# Side-chain requirements at a nanobody interface with a CdiI protein

A surface that mixes carboxylates with exposed nonpolar groups poses a chemical problem: a binder must displace water from the hydrophobic parts without leaving the neighboring polar groups unsatisfied. The site examined here, on a CdiI immunity protein domain-containing protein from Enterobacterales, was of this kind, and spanned helix, strand and loop residues. All structures were modeled, so every effect on binding should be read as a prediction rather than a measurement.

Target sequence: MFIVYLWDKVVGESITALEDFPGNESFLIRDDRCRYPLLSELSNCDMEIFSDEQLGELREEISNLMRYELSGQDVQDYLLSVIALIDQADSDSKSILFSPF

Starting nanobody (VHH): QVQLQESGGGLVQAGGSLRLSCAKSGRFLRFLVMGWFRQAPGKEREFVAAINLNGDRTNYADSVKGRFTILRDKGMNTAYLQMNSLEPEDTAVYYCAANLSGSFKPEFFAFWGQGTQVTVSS

Predicted complex (target, then binder):
Amino acid sequence: MFIVYLWDKVVGESITALEDFPGNESFLIRDDRCRYPLLSELSNCDMEIFSDEQLGELREEISNLMRYELSGQDVQDYLLSVIALIDQADSDSKSILFSPF
Amino acid sequence: QVQLQESGGGLVQAGGSLRLSCAKSGRFLRFLVMGWFRQAPGKEREFVAAINLNGDRTNYADSVKGRFTILRDKGMNTAYLQMNSLEPEDTAVYYCAANLSGSFKPEFFAFWGQGTQVTVSS
């Protein structure tokens, strides 16, 4: 399971995290590097952090995931919350951290 | 999309009381600060009150201190504004607001409700 944090990379601490969604790795990890260059970097072995201009790209990848790949209300609601966290990170000049730990 | 929903607005006579409620409608978010703002016709939106996640820190605008109380249901992401000793000058649209940053500064509130009208008649 990935935990998705609003992250302060200057201090090296989490500000908050989304509520848990067990099994979210099954739809967050993508193997299409052309369509999902950022989400395809996710793995069950490492944390990934996205900052600055990557936040707009990540937001678009999540939106495309919702539009074209995935259905189900729980998954859609979760992905909407990921987008809200990305928008907060962009507004506050913070980061998004995906942690499999 | 709307992450917050206000209720409890209405018409009340001066000296009366109202209780506003704000509930999280979005799933999976953990708001660190919830608060209330208001906007009277022809005026800029102003801060009223805010409360942190644990409920142990609050902040109030000077114009409402002693009359308004902000409360938060710790388990439910629900905030309340108890408004007592209402004056005609309290007439406004009241907005619930929240943030994920933990700041009490007005500019850090990024999540907003649609607003509920409070009208205080003399």
């Amino acid at each position: 399971m990935f935990i998705v944090y609003l992250w302060d990379k200057v201090v090296g601490e989490s500000i908050t995290a989304l509520e848990d969604f067990p099994g979210n790795e099954s739809f967050l990890i993508r193997d299409d590097r052309c369509r999902y260059p950022l989400l395809s970097e996710l793995s069950n072995c490492d944390m990934e952090i996205f900052s600055d201009e990557q936040l707009g790209e990540l937001r678009e990848e999540i939106s495309n995931l919702m539009r074209y790949e995935l259905s189900g209300q729980d998954v859609q609601d979760y992905l909407l919350s990921v987008i809200a966290l990305i928008d907060q990170a962009d507004s506050d000049s913070k980061s998004i951290l995906f942690s499999p730990f | 999309q709307v992450q917050l929903q206000e209720s409890g607005g209405g018409l009340v006579q001066a000296g009366g009381s109202l209780r506003l409620s704000c509930a999280k409608s979005g799933r999976f978010l953990r708001f660190l600060v919830m608060g209330w703002f208001r906007q009277a016709p022809g005026k800029e939106r102003e801060f009223v009150a805010a409360i942190n996640l644990n409920g142990d820190r609050t902040n109030y605008a000077d114009s409402v201190k002693g009359r308004f109380t902000i409360l938060r249901d710790k388990g439910m992401n629900t905030a309340y504004l108890q408004m007592n000793s209402l004056e005609p000058e309290d007439t406004a649209v009241y907005y619930c607001a929240a943030n994920l940053s933990g700041s009490f500064k007005p500019e850090f509130f990024a999540f907003w409700g649609q607003g509920t009208q409070v009208t205080v008649s003399s």

Residues were numbered sequentially along each chain, not by an antibody scheme. Each variant carried one mutation and was compared with the template, the best design up to that point.

## CDR1 and CDR3 at the starting interface

Leu29Tyr, in CDR1, was predicted to diminish binding. The leucine had rested against target Ser81 and Ala84, whereas the variant could not be placed reliably. An aromatic ring may have been too bulky for this patch of helix.

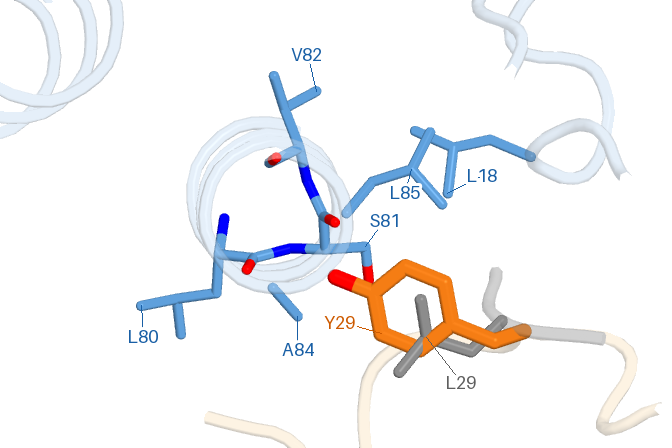
Leu29Tyr is overlaid on the template pose, with the old side chain gray, the new one orange and target residues, including Ser81 and Ala84, blue. Only one of the repeated predictions is pictured each time, with dashes for its possible hydrogen bonds; the text goes by what most predictions agree on, which may be fewer bonds.

Leu32Ile was computed to be unfavorable. This CDR1 leucine had packed against target Thr16, and its isomer gave no dependable binding geometry. The contacts did not explain why so conservative a change mattered.

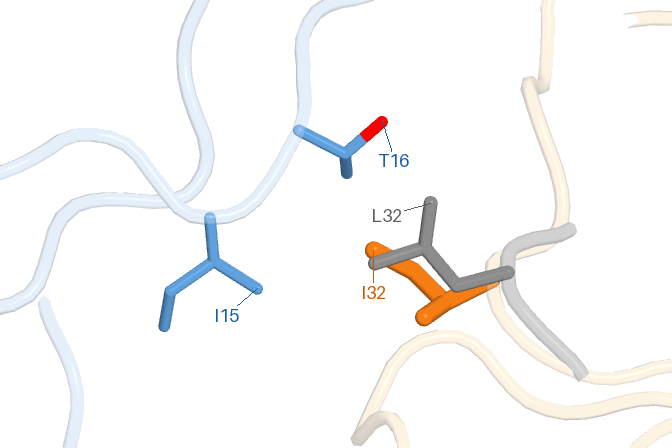
Leu32Ile is shown beside target Ile15 and Thr16.

In CDR3, Leu100Asn was predicted to diminish binding. Leucine had contacted target Thr16 and Gln88, but with asparagine the arrangement of the complex was uncertain. A polar amide probably substituted poorly for the nonpolar packing.

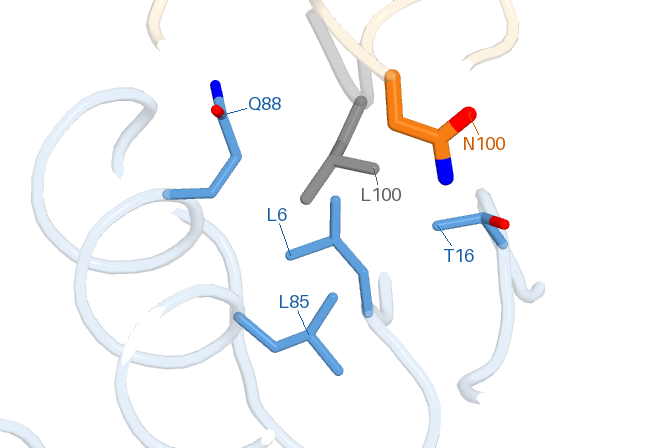
Leu100Asn is overlaid on the template pose near target Thr16, Leu85 and Gln88.

The CDR1 mutation Phe28Met was computed to be unfavorable. Phenylalanine had lain among target Glu19, Phe21, Asp77 and Tyr78, its backbone hydrogen-bonded to that of Glu19. The variant had no well-defined pose, suggesting that a flexible thioether could not replace the flat ring between loop and helix.

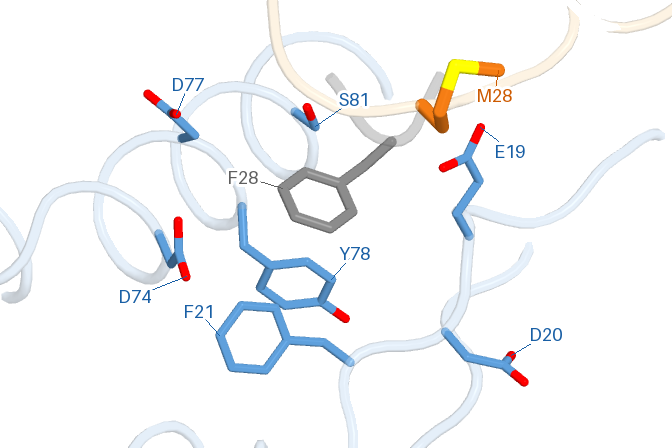
Phe28Met is overlaid on the template pose among target Glu19, Phe21, Asp77 and Tyr78.

For Leu29Ala, the prediction was diminished binding. Alanine lacked most of the side chain that had met target Ser81 and Ala84, and no reliable complex emerged. Reducing the volume thus served no better than increasing it.

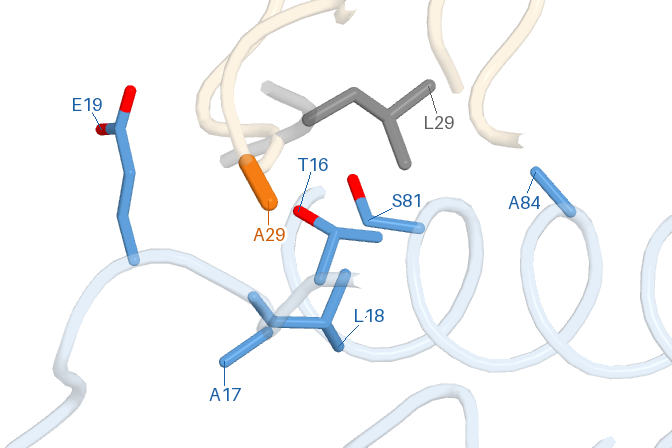
Leu29Ala is overlaid on the template pose near target Leu18, Ser81 and Ala84.

Leu100Phe was computed to be unfavorable. Whether the packing against target Thr16 and Gln88 survived was unclear, because the pose was uncertain. Together with the asparagine result, this suggested that the shape of leucine mattered as well as its hydrophobicity.

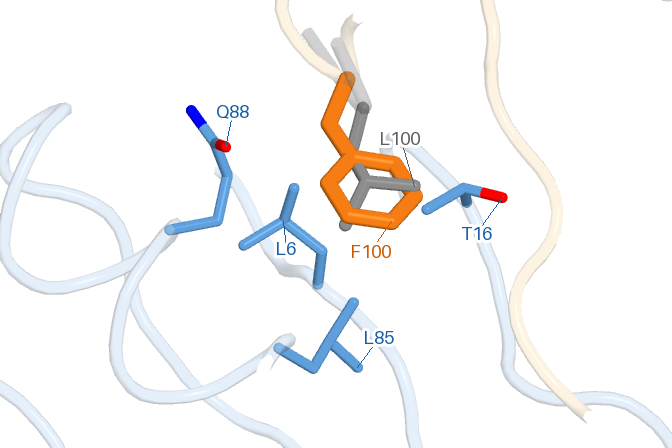
Leu100Phe is shown with target Leu6, Thr16, Leu85 and Gln88.

Leu29Asn was predicted to diminish binding. An amide of similar size replaced the hydrocarbon that had faced target Ser81 and Ala84, and the nanobody found no convincing placement. The position appeared to prefer a medium-sized aliphatic residue, and the starting design remained the template.

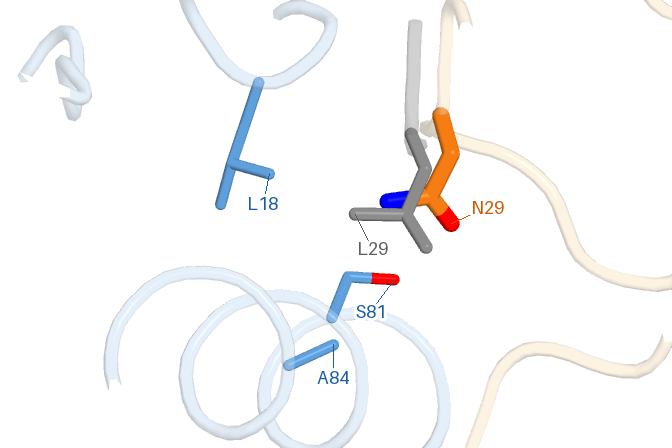
Leu29Asn is overlaid on the template pose beside target Leu18, Ser81 and Ala84.

## CDR3 and the helix around target Gln88

Ala110Leu was predicted to boost binding greatly, and the variant became the template. Alanine had only grazed target Gln88, whereas leucine packed against Gln88 and Ser91. Elsewhere, binder Leu100 gained a backbone hydrogen bond to Gln88 and binder Phe108 met target Asp92, although the salt bridge from binder Lys24 to target Glu19 was lost. The longer side chain probably filled a gap and helped seat CDR3 along the helix.

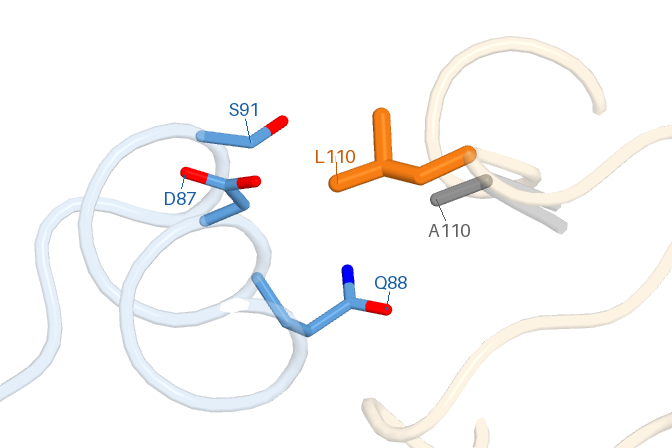
Ala110Leu is shown against target Asp87, Gln88 and Ser91.

## CDR1 across the target strand, loop and helix

Leu32Asn left predicted binding essentially unchanged and was not retained. In this template, leucine packed on target Ile15 and Thr16, which asparagine scarcely reached. A new hydrogen bond from binder Ser101 to target Asp92 may have offset the loss.

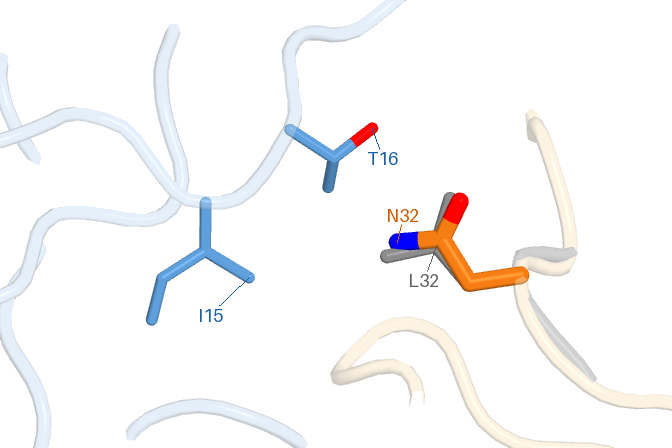
Leu32Asn is shown next to target Ile15 and Thr16.

Phe28Leu was computed to be strongly unfavorable. The ring had engaged target Glu19, Phe21, Asp77 and Tyr78, and without it no trustworthy pose was obtained. As with methionine, nonpolar character alone seemed insufficient beside the target's aromatic residues.

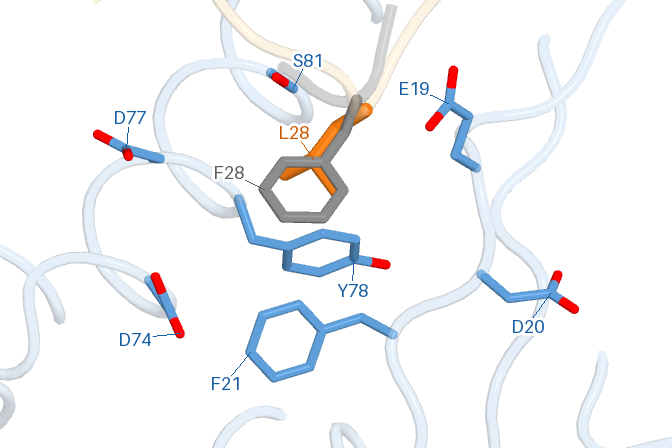
Phe28Leu is overlaid on the template pose among target Glu19, Phe21, Asp77 and Tyr78.

Arg27Asn was predicted to diminish binding. Arginine had formed salt bridges with target Asp74 and Asp77 and packed against the latter, while asparagine merely brushed target Ser81. Binder Phe28 gained a backbone hydrogen bond to Ser81, which apparently did not make up for the lost charge pairing.

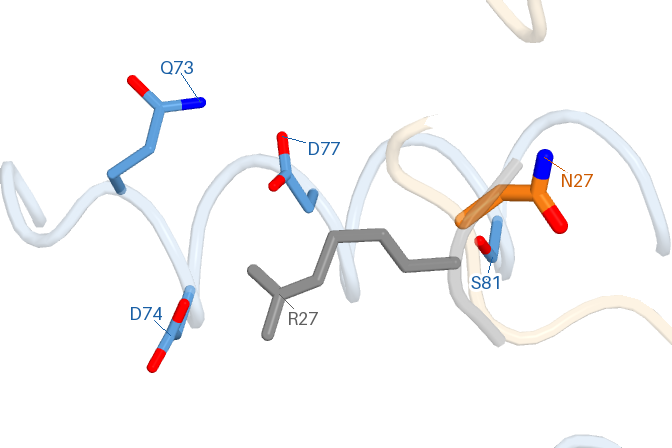
Arg27Asn is shown with target Asp74, Asp77 and Ser81.

Leu32Val was computed to be highly favorable and was carried forward with Ala110Leu. Valine kept the packing on target Thr16 but gave up that on Ile15. Binder Arg30 gained a backbone hydrogen bond to Thr16, binder Leu100 packed on the same threonine, and binder Lys24 recovered its salt bridge with target Glu19, on which binder Phe28 no longer packed.

A shorter nonpolar side chain may have let the nanobody settle against the strand, a combination offered by neither the larger isoleucine nor the polar asparagine. Isoleucine had, however, been tested on an earlier template.

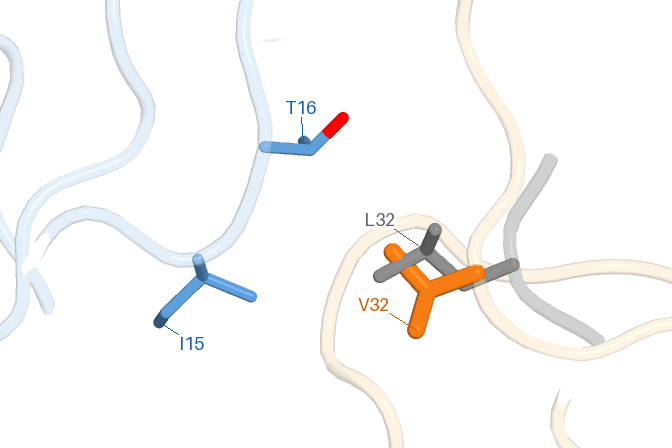
Leu32Val is shown beside target Ile15 and Thr16.

## The acidic ends of the helical face

The CDR3 mutation Phe108Ser was predicted to boost binding and joined the template. The backbone hydrogen bond to target Gln88 persisted, while packing against target Asp92 gave way to a hydrogen bond with it. Binder Ser101 also gained packing on Asp92, as did binder Leu110 on target Ser91. A small hydroxyl-bearing side chain plausibly suited the carboxylate better than a phenyl ring had.

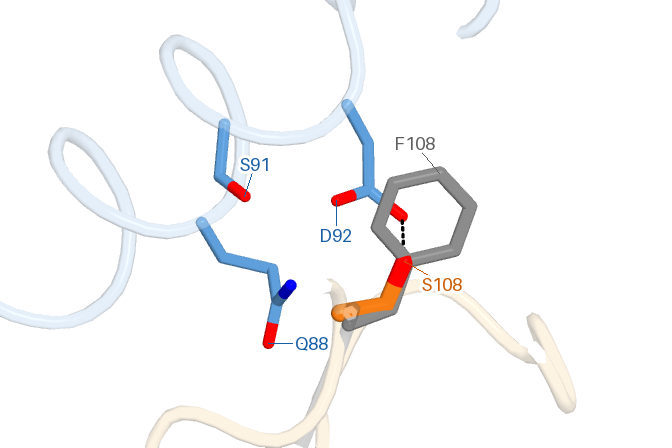
Phe108Ser is shown with target Gln88, Ser91 and Asp92.

Arg27Thr, in CDR1, was computed to be unfavorable. Threonine hydrogen-bonded to target Ser81 but lacked the salt bridges to target Asp74 and Asp77. Binder Phe28 added packing on target Glu19 and a backbone hydrogen bond to Ser81. As with asparagine, neutral polar contacts seemed an inadequate exchange for a positive charge at this acidic patch.

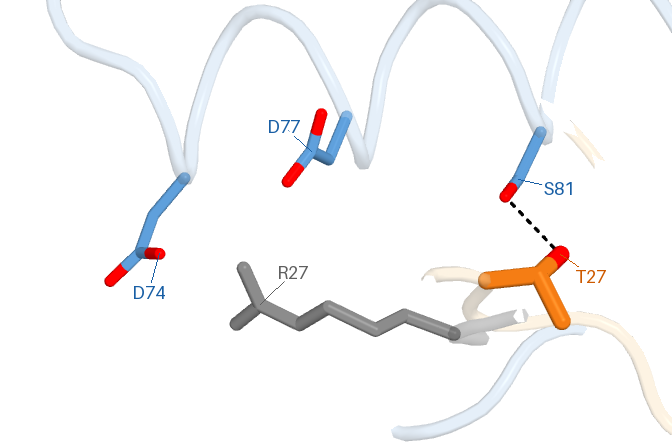
Arg27Thr is shown near target Asp74, Asp77 and Ser81.

With Leu110Pro, binding was predicted to diminish sharply. Leucine had covered target Asp87, Gln88 and Ser91, whereas proline made only marginal contact with Gln88. Binder Leu100 lost its packing on target Leu85 and its backbone hydrogen bond to Gln88, and binder Arg27 ceased to pack on target Asp77, although binder Phe28 gained a backbone hydrogen bond to target Glu19. Proline, like alanine, probably lacked the necessary reach, and its constrained backbone may also have distorted CDR3.

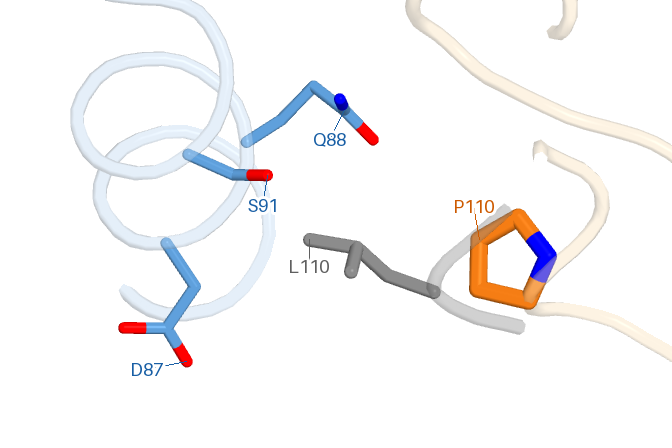
Leu110Pro is shown against target Asp87, Gln88 and Ser91.

## The rim and the aromatic patch

Asn54Ile, in CDR2, was computed to be about neutral and was not kept. Either residue made only glancing contact with target Ile15, so the added hydrophobic surface presumably had little to pack against.

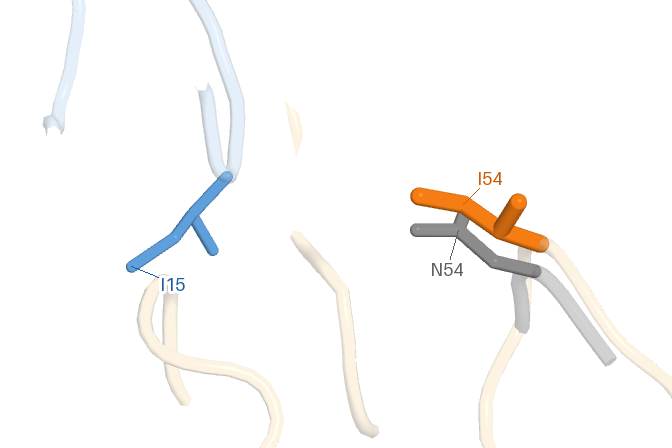
Asn54Ile is shown near target Ile15.

Phe28Asn was predicted to diminish binding severely. The template's ring lay against target Phe21, Asp77 and Tyr78, with the backbone bonded to target Glu19, whereas the variant could not be positioned with any certainty. A small amide presumably offered too little nonpolar surface, consistent with a preference for an aromatic ring.

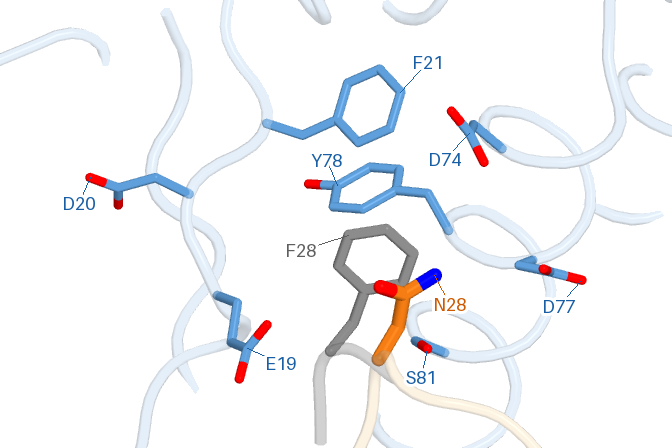
Phe28Asn is overlaid on the template pose among target Glu19, Phe21, Asp77 and Tyr78.

In CDR3, Asn99Met was computed to be unfavorable. Neither residue did more than skim target Gln88, so direct contacts did not explain the result. The effect may have been transmitted along the loop, since binder Leu100 and Ser101 lost their packing on target Thr16 and Asp92, respectively, even as binder Phe28 regained packing on target Glu19.

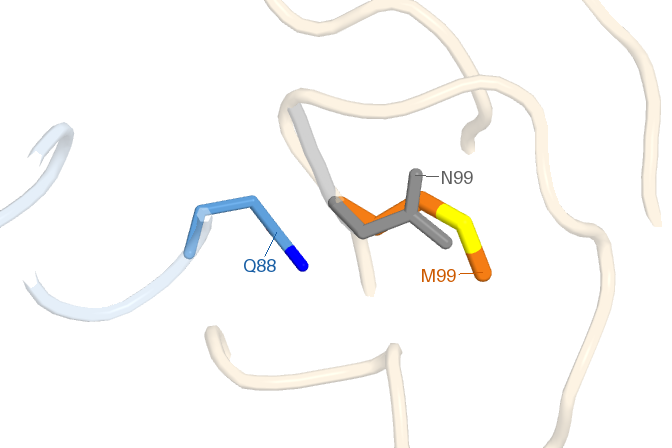
Asn99Met is shown beside target Gln88.

## The interface as a whole

The best design combined Leu32Val, Phe108Ser and Ala110Leu. Its interface was modeled with confidence, and it was predicted to bind far better than the starting nanobody.

Final sequence: QVQLQESGGGLVQAGGSLRLSCAKSGRFLRFVVMGWFRQAPGKEREFVAAINLNGDRTNYADSVKGRFTILRDKGMNTAYLQMNSLEPEDTAVYYCAANLSGSFKPESFLFWGQGTQVTVSS

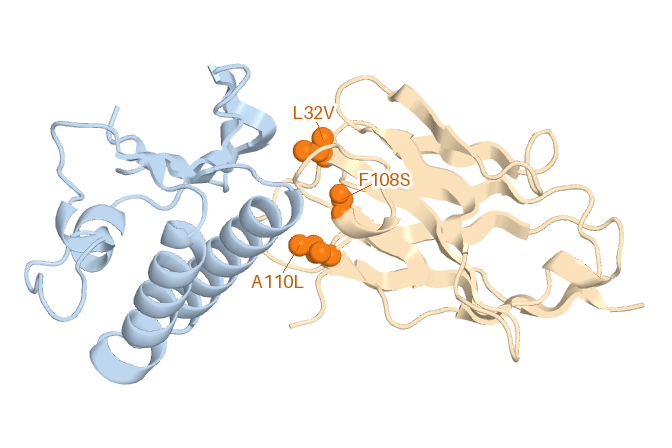
The final complex is shown with the target pale blue, the binder pale orange and the side chains from Leu32Val, Phe108Ser and Ala110Leu as orange spheres.

In CDR1, the predictions favored a positive charge at position 27 facing target Asp74 and Asp77, a phenyl ring at 28 against target Phe21 and Tyr78, and leucine at 29 on target Ser81 and Ala84. A compact valine at 32 best suited target Thr16. In CDR3, they favored leucines at 100 and 110 to pack around target Gln88, and a small hydrogen-bond donor at 108 for target Asp92.

The same predictions argued against neutral polar residues at binder position 27, nonaromatic residues at 28, changes in size or polarity at 29 and 100, isoleucine at 32, methionine at 99 and proline at 110. Overall, they favored a binder that met the target's carboxylates with charged or hydrogen-bonding partners and covered the surface between them with closely fitted nonpolar side chains.